User: I have a nanobody against a MarR-family transcriptional repressor, the 2-MHQ and catechol resistance regulon repressor from Microbacteriaceae. Both chains are numbered sequentially from their first residue, not by an antibody scheme.
Target: MLRFIHAVAQEGAAELREFGLTPAQYQLLVQVGRRPGVAQWQLVEAFGVTKGNVSQLVKRLEQAGLVERARVKASDELSLTDSGRALLERVMPAHDEFMDRQFAALDRGELDTLMRLIMRLARP
Starting nanobody: QVQLVESGGGLVQAGGSLRLSCAASGFTVSEQTMHWYRQAPGKEREWVAAIFADNGFTHYADSVKGRFTISRDNAKNTVYLQMNSLKPEDTAVYYCNVRLTDDDGETYQYWGQGTQVTVSS

Structure prediction before any mutation:
């Protein structure tokens, strides 16, 4: 189990690097794309990571011209730029195909069962 | 002092080619994501292409994919846009763009003066 998880994580990160992204950057782009105008503090809750970590990710994506900020009543709201949308539209299908290949030995019913069992283990 | 200077625009027949240049000073182009934008008369500025810092990954707007190529020459601190198979709808002022963050963590956009590209039908 651990060897599979590690291999998927390493190969997934390598695949995303071909698009110029880290896994964390990719996840942030996905979240911003799903929720245009999301506030930065809402991403802290969704990611379960530190406020400083999210702030650094946002700054890096802003510097790359992939996300933009708008000040709305004491909070910064995030959205994708045209460049960010174009990148995500290219990367997301490719990353989904990569993930599908990693689990190709399982049919859909087996994969659903695996996910349910993993989620039961992750609960106290 | 950050400065971006575009050149290489002009009048060209449909189907023709042009190469635009963006000479940068005040920062190192290989350390920043560089963009090309364009603005046609009466329209909003639209994103065209980007080249990422360090690894040089490129991506493009759908309207230019396969026809335009962004590149850079790190020794000359210059970004290029090779435009092939030009169409009348590519007529616009083309701008080079970079976003830089200062010591206080504020991010600013910098633009060149633009270079006019006119594609005749």
């Amino acid at each position: 189990m651990l060897r599979f998880i590690h291999a998927v994580a390493q190969e997934g990160a390598a695949e995303l690097r071909e698009f110029g992204l880290t896994p964390a950057q990719y996840q942030l782009l996905v979240q911003v794309g799903r929720r245009p105008g999301v506030a930065q503090w809402q991403l802290v809750e969704a990611f379960g990571v530190t406020k400083g970590n999210v702030s650094q990710l946002v700054k890096r994506l802003e510097q790359a011209g992939l996300v933009e900020r708008a000040r709305v009543k004491a909070s910064d709201e995030l959205s994708l730029t045209d460049s960010g949308r174009a990148l995500l539209e290219r990367v997301m299908p490719a990353h989904d195909e990569f993930m599908d290949r990693q689990f190709a030995a399982l049919d859909r019913g087996e994969l659903d069962t695996l996910m349910r069992l993993i989620m039961r283990l992750a609960r106290p | 002092q950050v400065q971006l200077v575009e050149s290489g625009g002009g009048l060209v027949q449909a189907g023709g080619s042009l190469r635009l240049s963006c000479a940068a000073s005040g920062f190192t182009v290989s350390e920043q994501t560089m963009h090309w934008y364009r603005q046609a008369p009466g329209k909003e500025r639209e994103w065209v292409a980007a080249i990422f810092a360090d690894n040089g990954f490129t991506h493009y707007a759908d309207s230019v994919k396969g026809r335009f190529t962004i590149s850079r020459d790190n020794a000359k601190n210059t970004v290029y846009l090779q435009m092939n198979s030009l169409k009348p709808e590519d007529t616009a002022v083309y701008y080079c763009n970079v976003r830089l963050t200062d010591d206080d963590g504020e991010t600013y956009q910098y633009w060149g003066q633009g270079t006019q590209v006119t594609v005749s039908s």
How does it sit?

Advisor: Everything here, poses and outcomes alike, is computed; no assay stands behind it. In the model, all three CDRs meet helices and loops of the target. From CDR1, Thr33 touches the target's Ala64, while His35 hydrogen-bonds to the backbone of Ala64 and lies against Gly65. From CDR2, Phe52 covers target residues Phe19, Gly20, Leu66 and Leu87, Phe57 meets Phe19, Leu87 and Arg90, and His59 hydrogen-bonds to Ser83. From CDR3, Arg99 rests on Gln63 and Gly65, and Thr101 hydrogen-bonds to Gln63. Framework Trp47 covers Asp82, Ser83 and Ala86. One awkward spot is binder Asp62, close to the target's like-charged Glu89. This design is the first incumbent.

User: Would phenylalanine 57 to arginine, in CDR2, disrupt binding to the target?

Advisor: Yes, badly, by prediction. Phe57 lies against the target's Phe19, Leu87 and Arg90, and the arginine variant no longer settles into a trustworthy pose. Probably a charged chain cannot replace the greasy aromatic surface here. The incumbent stays.

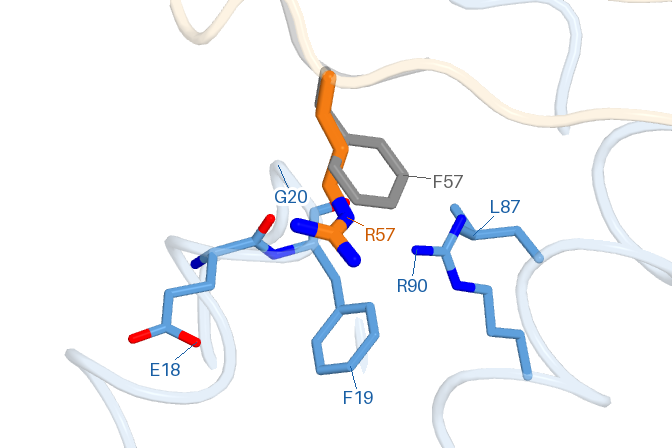
Phenylalanine 57 (gray) to arginine (orange), laid onto the earlier design's pose, beside target residues Phe19, Leu87 and Arg90 (blue). Here and below, any dashes link polar atoms that lie close in one sampled model; the text goes by what most predictions agree on, which may be fewer bonds.

User: What's the predicted binding outcome of arginine 99 to serine, in CDR3?

Advisor: A large reduction. Arg99 stretches over the target's Gln63 and Gly65, and with serine the model loses confidence in the pose. Serine is much smaller, so it likely cannot cover the same ground. The incumbent is unchanged.

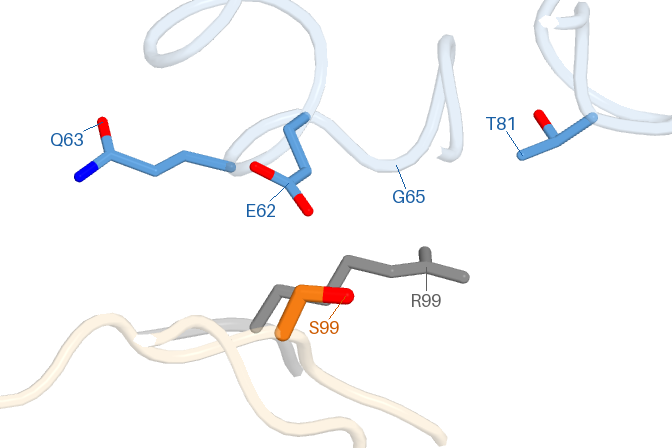
Arginine 99 to serine, near target residues Gln63 and Gly65.

User: Is threonine 107 to isoleucine, in CDR3, a gain-of-affinity substitution?

Advisor: Yes, predicted affinity improves, and this variant becomes the incumbent. Thr107 only grazes the target's Glu62 and Gln63, whereas Ile107 presses against both. The larger, greasier side chain plausibly fills space that threonine leaves open. His59 also gains contact with the target's Ala86.

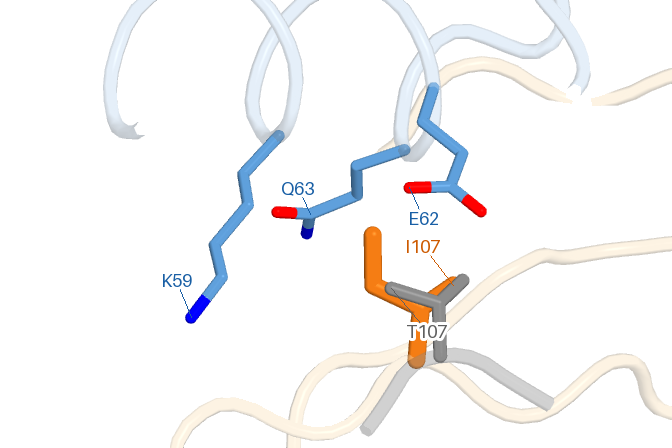
Threonine 107 to isoleucine, beside target residues Lys59, Glu62 and Gln63.

User: On the new incumbent, would histidine 35 to threonine (CDR1) together with histidine 59 to tyrosine (CDR2) disrupt binding?

Advisor: Yes, the model expects severe disruption. His35 hydrogen-bonds to the backbone of the target's Ala64 and touches Gly65; His59 hydrogen-bonds to Ser83 and its backbone and covers Ser83, Ala86 and Leu87. Neither set of contacts can be relied on in the variant. Threonine is smaller and may fall short at 35, but the pair doesn't reveal which replacement does the harm. The incumbent remains.

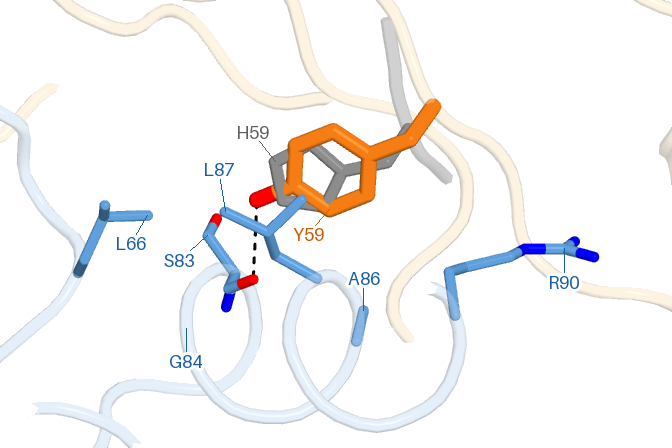
Histidine 59 to tyrosine, among target residues Ser83, Ala86 and Leu87.

User: What's the binding outcome of threonine 33 to valine, in CDR1?

Advisor: No meaningful shift is predicted, so the incumbent holds. Val33 keeps the contact with the target's Ala64, which suggests that threonine's hydroxyl matters little there. His59 loses its touch on Ala86, without visible cost to the ranking.

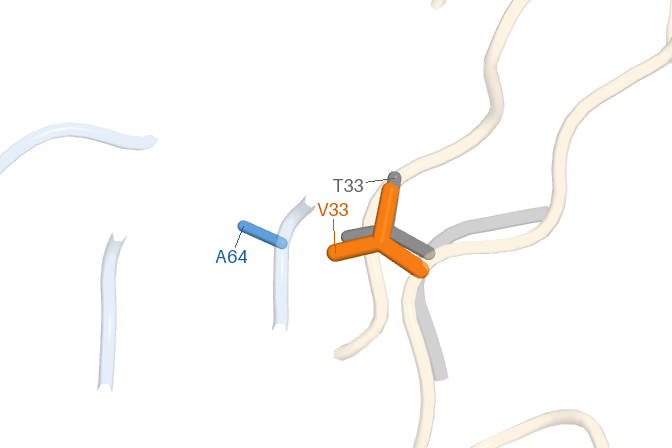
Threonine 33 to valine, against target residue Ala64.

User: Is threonine 33 to isoleucine, paired with alanine 50 to glutamate in CDR2, a gain-of-affinity change?

Advisor: No, the pair sharply reduces predicted affinity, and the incumbent stays. Thr33 rests on the target's Ala64 and Ala50 only brushes Ser83; the variant has no dependable pose. Since valine is tolerated at 33, suspicion leans toward the new negative charge at 50, which would sit near the target's Asp82. The pairing leaves that unproven.

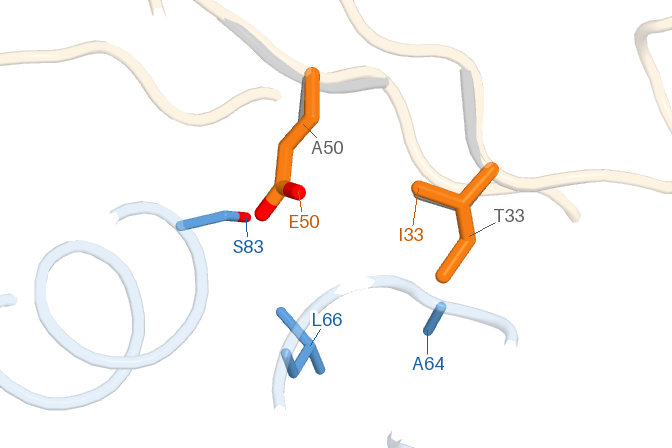
Threonine 33 to isoleucine and alanine 50 to glutamate, laid onto the earlier design's pose, near target residues Ala64, Leu66 and Ser83.

User: Would phenylalanine 57 to histidine with isoleucine 107 to leucine disrupt binding?

Advisor: Yes, the predicted loss is large, and the variant is dropped. Phe57 covers the target's Phe19, Leu87 and Arg90, while Ile107 covers Glu62 and Gln63; neither replacement can be placed with confidence. Histidine is more polar than phenylalanine, a likely handicap on this greasy patch, but leucine's share is unknown.

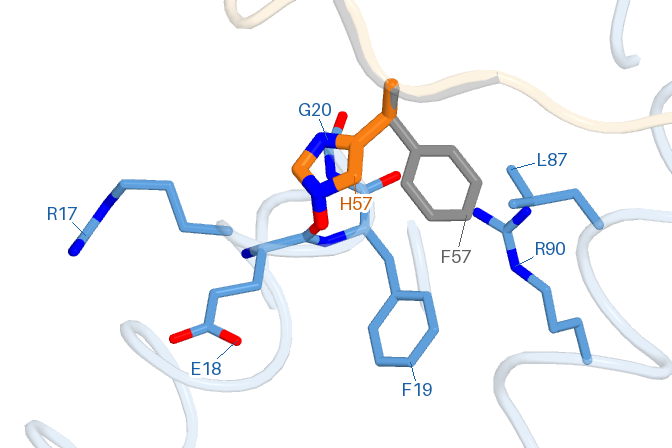
Phenylalanine 57 to histidine, near target residues Phe19, Leu87 and Arg90.

User: What's the binding outcome of glycine 105 to glutamine, in CDR3?

Advisor: Predicted binding barely moves, and the incumbent is kept. Gly105 uses its backbone to hydrogen-bond to the target's Lys59. In the variant that bond is gone and Gln105 merely skims Lys59, so the bond appears to contribute little to the ranking.

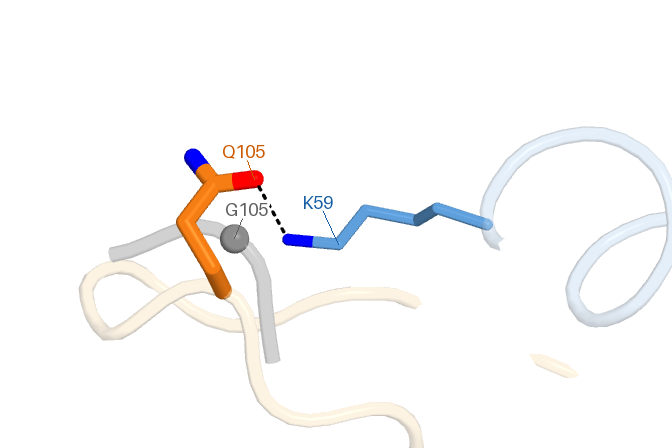
Glycine 105 to glutamine, beside target residue Lys59.

User: Is threonine 33 to phenylalanine a gain-of-affinity substitution?

Advisor: No, affinity is predicted to stay about the same, and the incumbent stands. Phe33 still rests on the target's Ala64. Elsewhere, Phe52 loses Leu66, and His59 loses its bond to the backbone of Ser83 and its contact with Ala86. The extra aromatic bulk probably brings no net benefit.

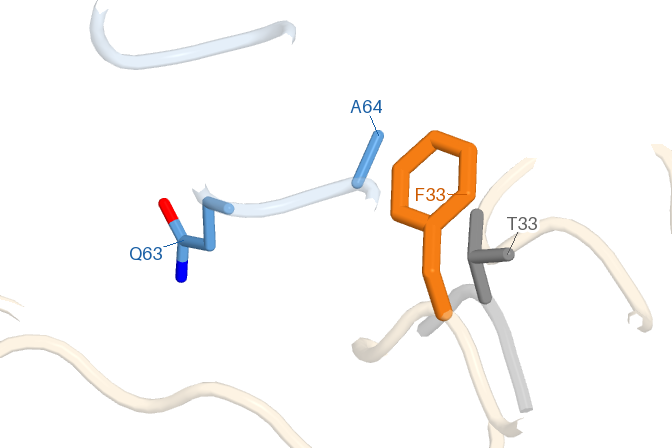
Threonine 33 to phenylalanine, near target residues Gln63 and Ala64.

User: Would threonine 101 to isoleucine, in CDR3, disrupt binding?

Advisor: No, predicted binding looks undisturbed, though not improved either, so the incumbent remains. Thr101 hydrogen-bonds to the target's Gln63. Ile101 gives that up but lies against both Lys59 and Gln63. Greasy contact seems to offset the lost polar one.

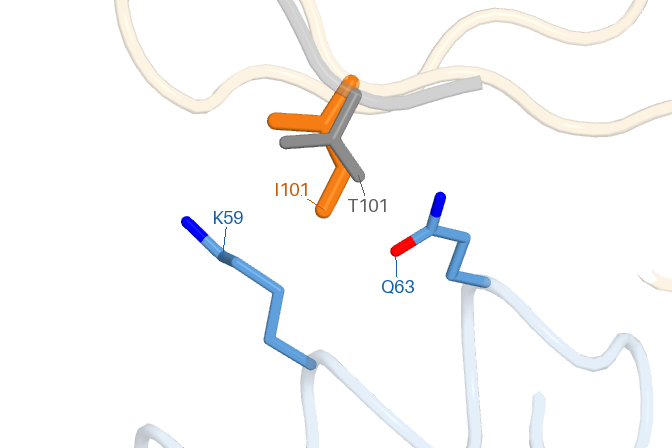
Threonine 101 to isoleucine, beside target residues Lys59 and Gln63.

User: What's the binding outcome of glutamine 32 to leucine, in CDR1, along with phenylalanine 57 to glutamine?

Advisor: A steep predicted reduction; the incumbent is retained. Gln32 hydrogen-bonds to the target's Gln63, which leucine's side chain cannot do, and Phe57 again gives up its aromatic surface over Phe19, Leu87 and Arg90. No reliable pose emerges. Other polar replacements at 57 fare as poorly, but this pair cannot divide the blame.

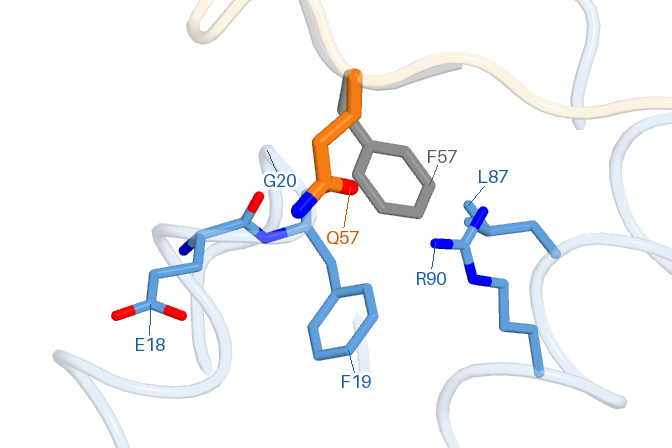
Phenylalanine 57 to glutamine, laid onto the earlier design's pose, near target residues Phe19, Leu87 and Arg90.

User: Is arginine 99 to glutamate a gain-of-affinity substitution?

Advisor: No, it greatly reduces predicted affinity, and the incumbent stays. Arg99's contacts with the target's Gln63 and Gly65 can no longer be modelled with confidence. Glutamate reverses the charge, probably a poor match with the target's Glu62 nearby.

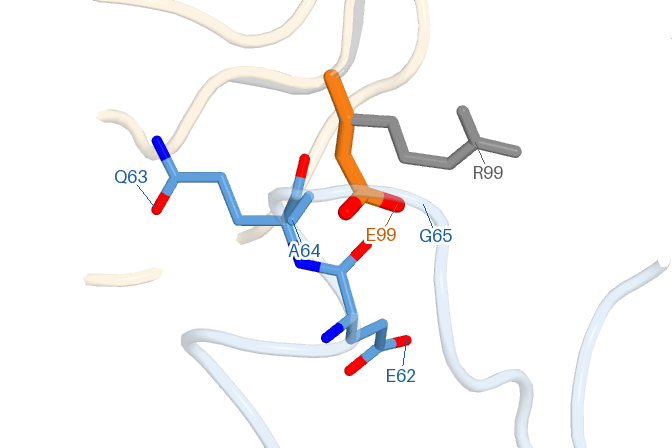
Arginine 99 to glutamate, laid onto the earlier design's pose, near target residues Glu62, Gln63 and Gly65.

User: Would phenylalanine 52 to aspartate, in CDR2, with threonine 101 to asparagine disrupt binding?

Advisor: Yes, severely, according to the model, so the incumbent is untouched. Phe52 covers the target's Gly20, Leu66 and Leu87, and Thr101 hydrogen-bonds to Gln63; the variant offers no firm pose for either position. A charged aspartate beside two leucines is a plausible culprit, though asparagine's part isn't separated.

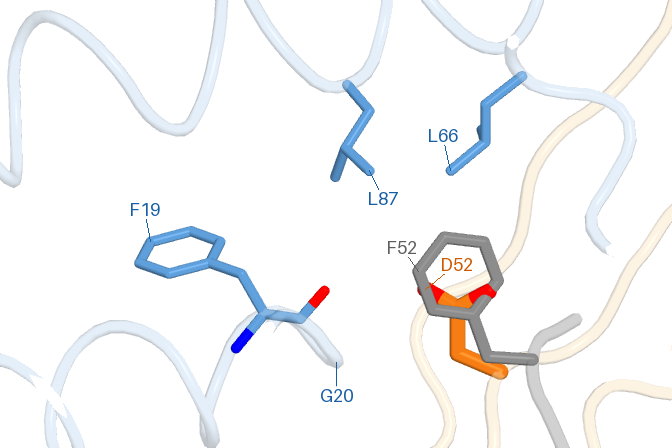
Phenylalanine 52 to aspartate, among target residues Gly20, Leu66 and Leu87.

User: What's the binding outcome of isoleucine 107 to proline?

Advisor: A large predicted reduction, leaving the incumbent in place. Pro107 keeps contact with the target's Glu62 but loses Gln63. His59 loses its bond to the backbone of Ser83 and its contact with Ala86, while Arg99 gains a bond to the backbone of Val67. Proline covers less than isoleucine, but these changes don't fully explain so big a drop.

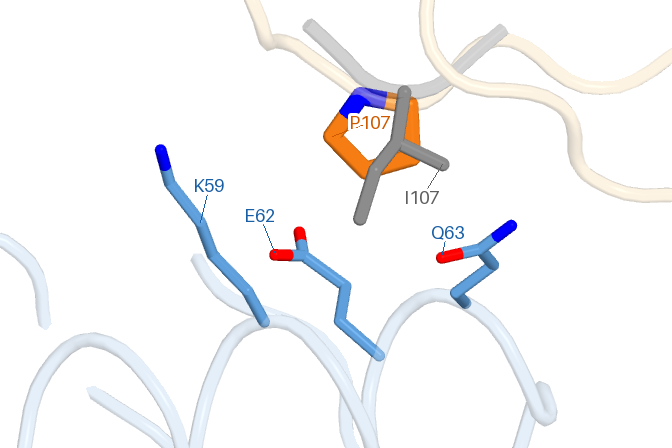
Isoleucine 107 to proline, beside target residues Glu62 and Gln63.

User: Is asparagine 55 to tyrosine with phenylalanine 57 to methionine, both in CDR2, a gain-of-affinity change?

Advisor: No, predicted affinity falls clearly, and the incumbent holds. Asn55's side chain hydrogen-bonds to the backbone of the target's Arg17; Tyr55 instead lies against Arg17 and Glu18. Met57 keeps Phe19 and Arg90 but loses Leu87. Phe52 and His59 shed contacts too. Methionine is greasy but not aromatic, which may be part of the cost; the pair can't settle it.

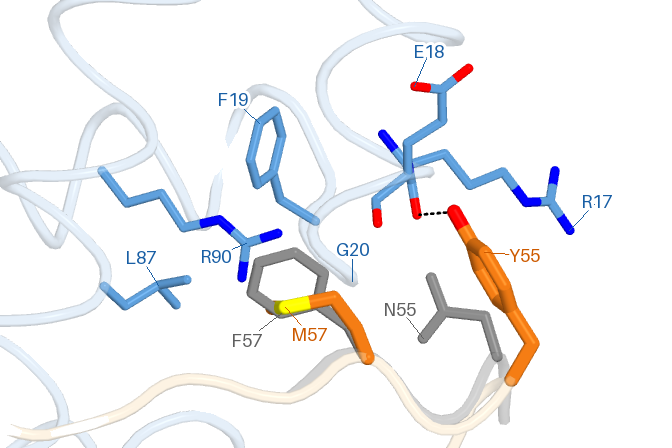
Asparagine 55 to tyrosine and phenylalanine 57 to methionine, near target residues Arg17, Glu18, Phe19 and Arg90.

User: Would phenylalanine 52 to threonine with threonine 101 to glutamate disrupt binding?

Advisor: No, the pair is predicted to enhance it, and this variant is the new incumbent. Thr52 gives up Phe52's cover of the target's Gly20, Leu66 and Leu87, only grazing Phe19, and Thr58 loses its backbone bond to Arg90. In exchange, Glu101 forms a salt bridge with Lys59. That pairing of opposite charges is the likeliest source of the gain, though neither replacement is tested alone.

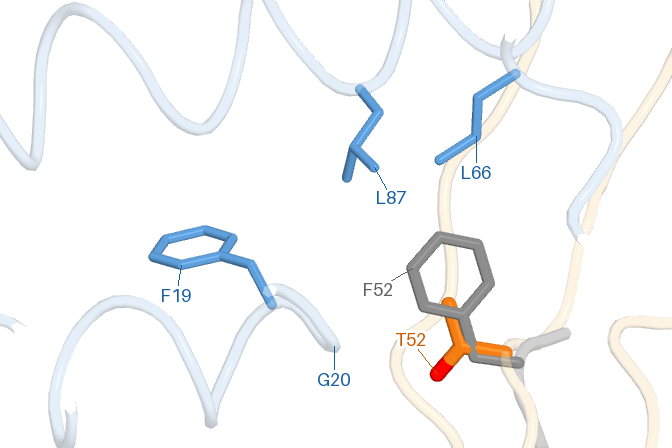
Phenylalanine 52 to threonine, near target residues Phe19, Gly20, Leu66 and Leu87.

User: With Thr52 and Glu101 in place, what's the binding outcome of histidine 59 to tryptophan?

Advisor: A predicted improvement, and the variant takes over as the incumbent. Trp59 keeps His59's hydrogen bonds to the target's Ser83 and its backbone, still covers Ala86 and Leu87, and adds Leu66. The larger aromatic surface probably suits this greasy patch, part of which Phe52 used to cover.

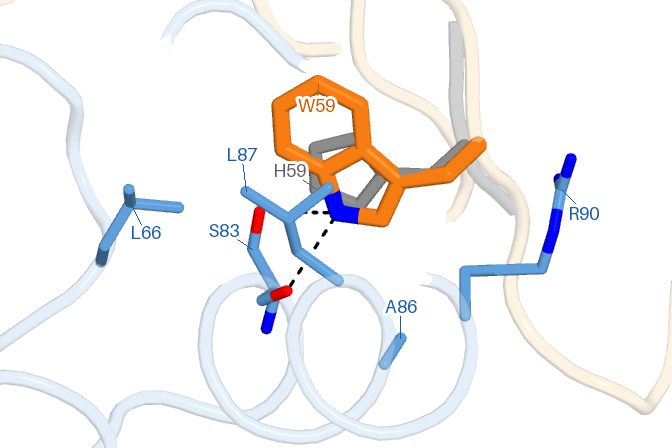
Histidine 59 to tryptophan, among target residues Leu66, Ser83, Ala86 and Leu87.

User: Is arginine 99 to glutamine a gain-of-affinity substitution?

Advisor: No, predicted affinity is essentially unchanged, so the incumbent stays. Gln99 loses Gly65 but keeps contact with the target's Gln63 and hydrogen-bonds to its backbone. A long, neutral, polar chain seems to serve about as well as arginine.

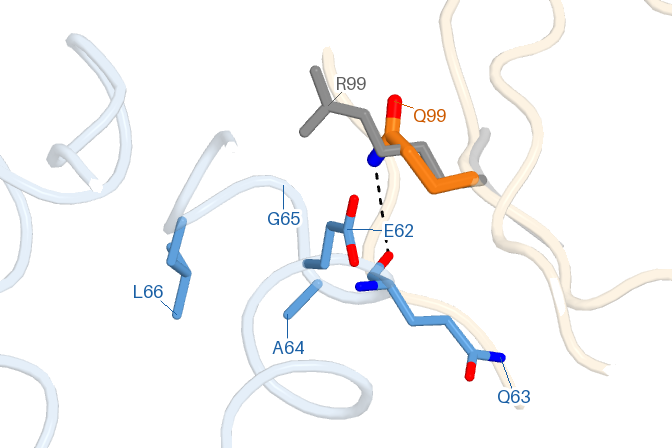
Arginine 99 to glutamine, near target residues Gln63 and Gly65.

User: Which design comes out on top, and what does this target want from a binder?

Advisor: The overall best is the incumbent carrying Thr52, Trp59, Glu101 and Ile107, predicted to be far better than the start.
Final nanobody: QVQLVESGGGLVQAGGSLRLSCAASGFTVSEQTMHWYRQAPGKEREWVAAITADNGFTWYADSVKGRFTISRDNAKNTVYLQMNSLKPEDTAVYYCNVRLEDDDGEIYQYWGQGTQVTVSS

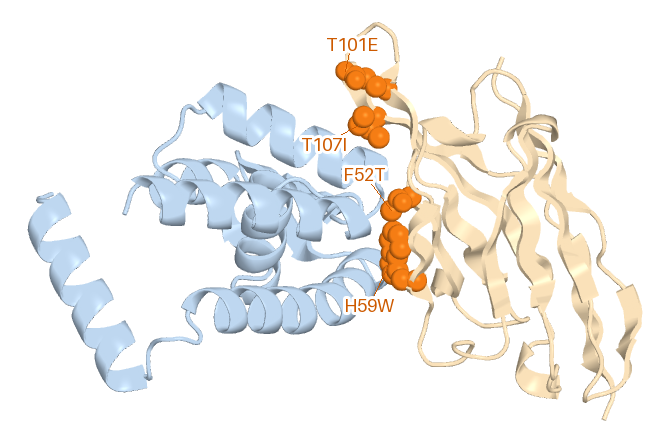
The whole final complex, target pale blue and binder pale orange, with the side chains that differ from the start as orange spheres.

The predictions favor a broad aromatic at 59, where tryptophan covers the target's Leu66, Ala86 and Leu87 while still bonding to Ser83. They favor keeping phenylalanine at 57, against Phe19, Leu87 and Arg90: arginine alone fails there, and every pair that changes it does worse. Position 107 favors isoleucine over threonine or proline; leucine is tried only in a failing pair.

Facing the target's Lys59, a negative charge at 101 looks attractive, with Glu101 modelled in salt bridges to both Lys59 and Arg60, although its gain arrives together with Thr52. Position 99 wants reach without negative charge: arginine and glutamine rank alike, while serine and glutamate fail. Position 33 is forgiving, since valine and phenylalanine change little, and glycine 105 also tolerates glutamine.

What to avoid is mainly polar or charged side chains at 57, and, less certainly, acidic ones at 50 and 52, each seen only in a pair. His35 and Asn55 keep their bonds to the target's backbone in the best design, so leaving them alone is the cautious choice, though neither is tested singly. Trp47 and Asp62 are never varied, so their worth remains open.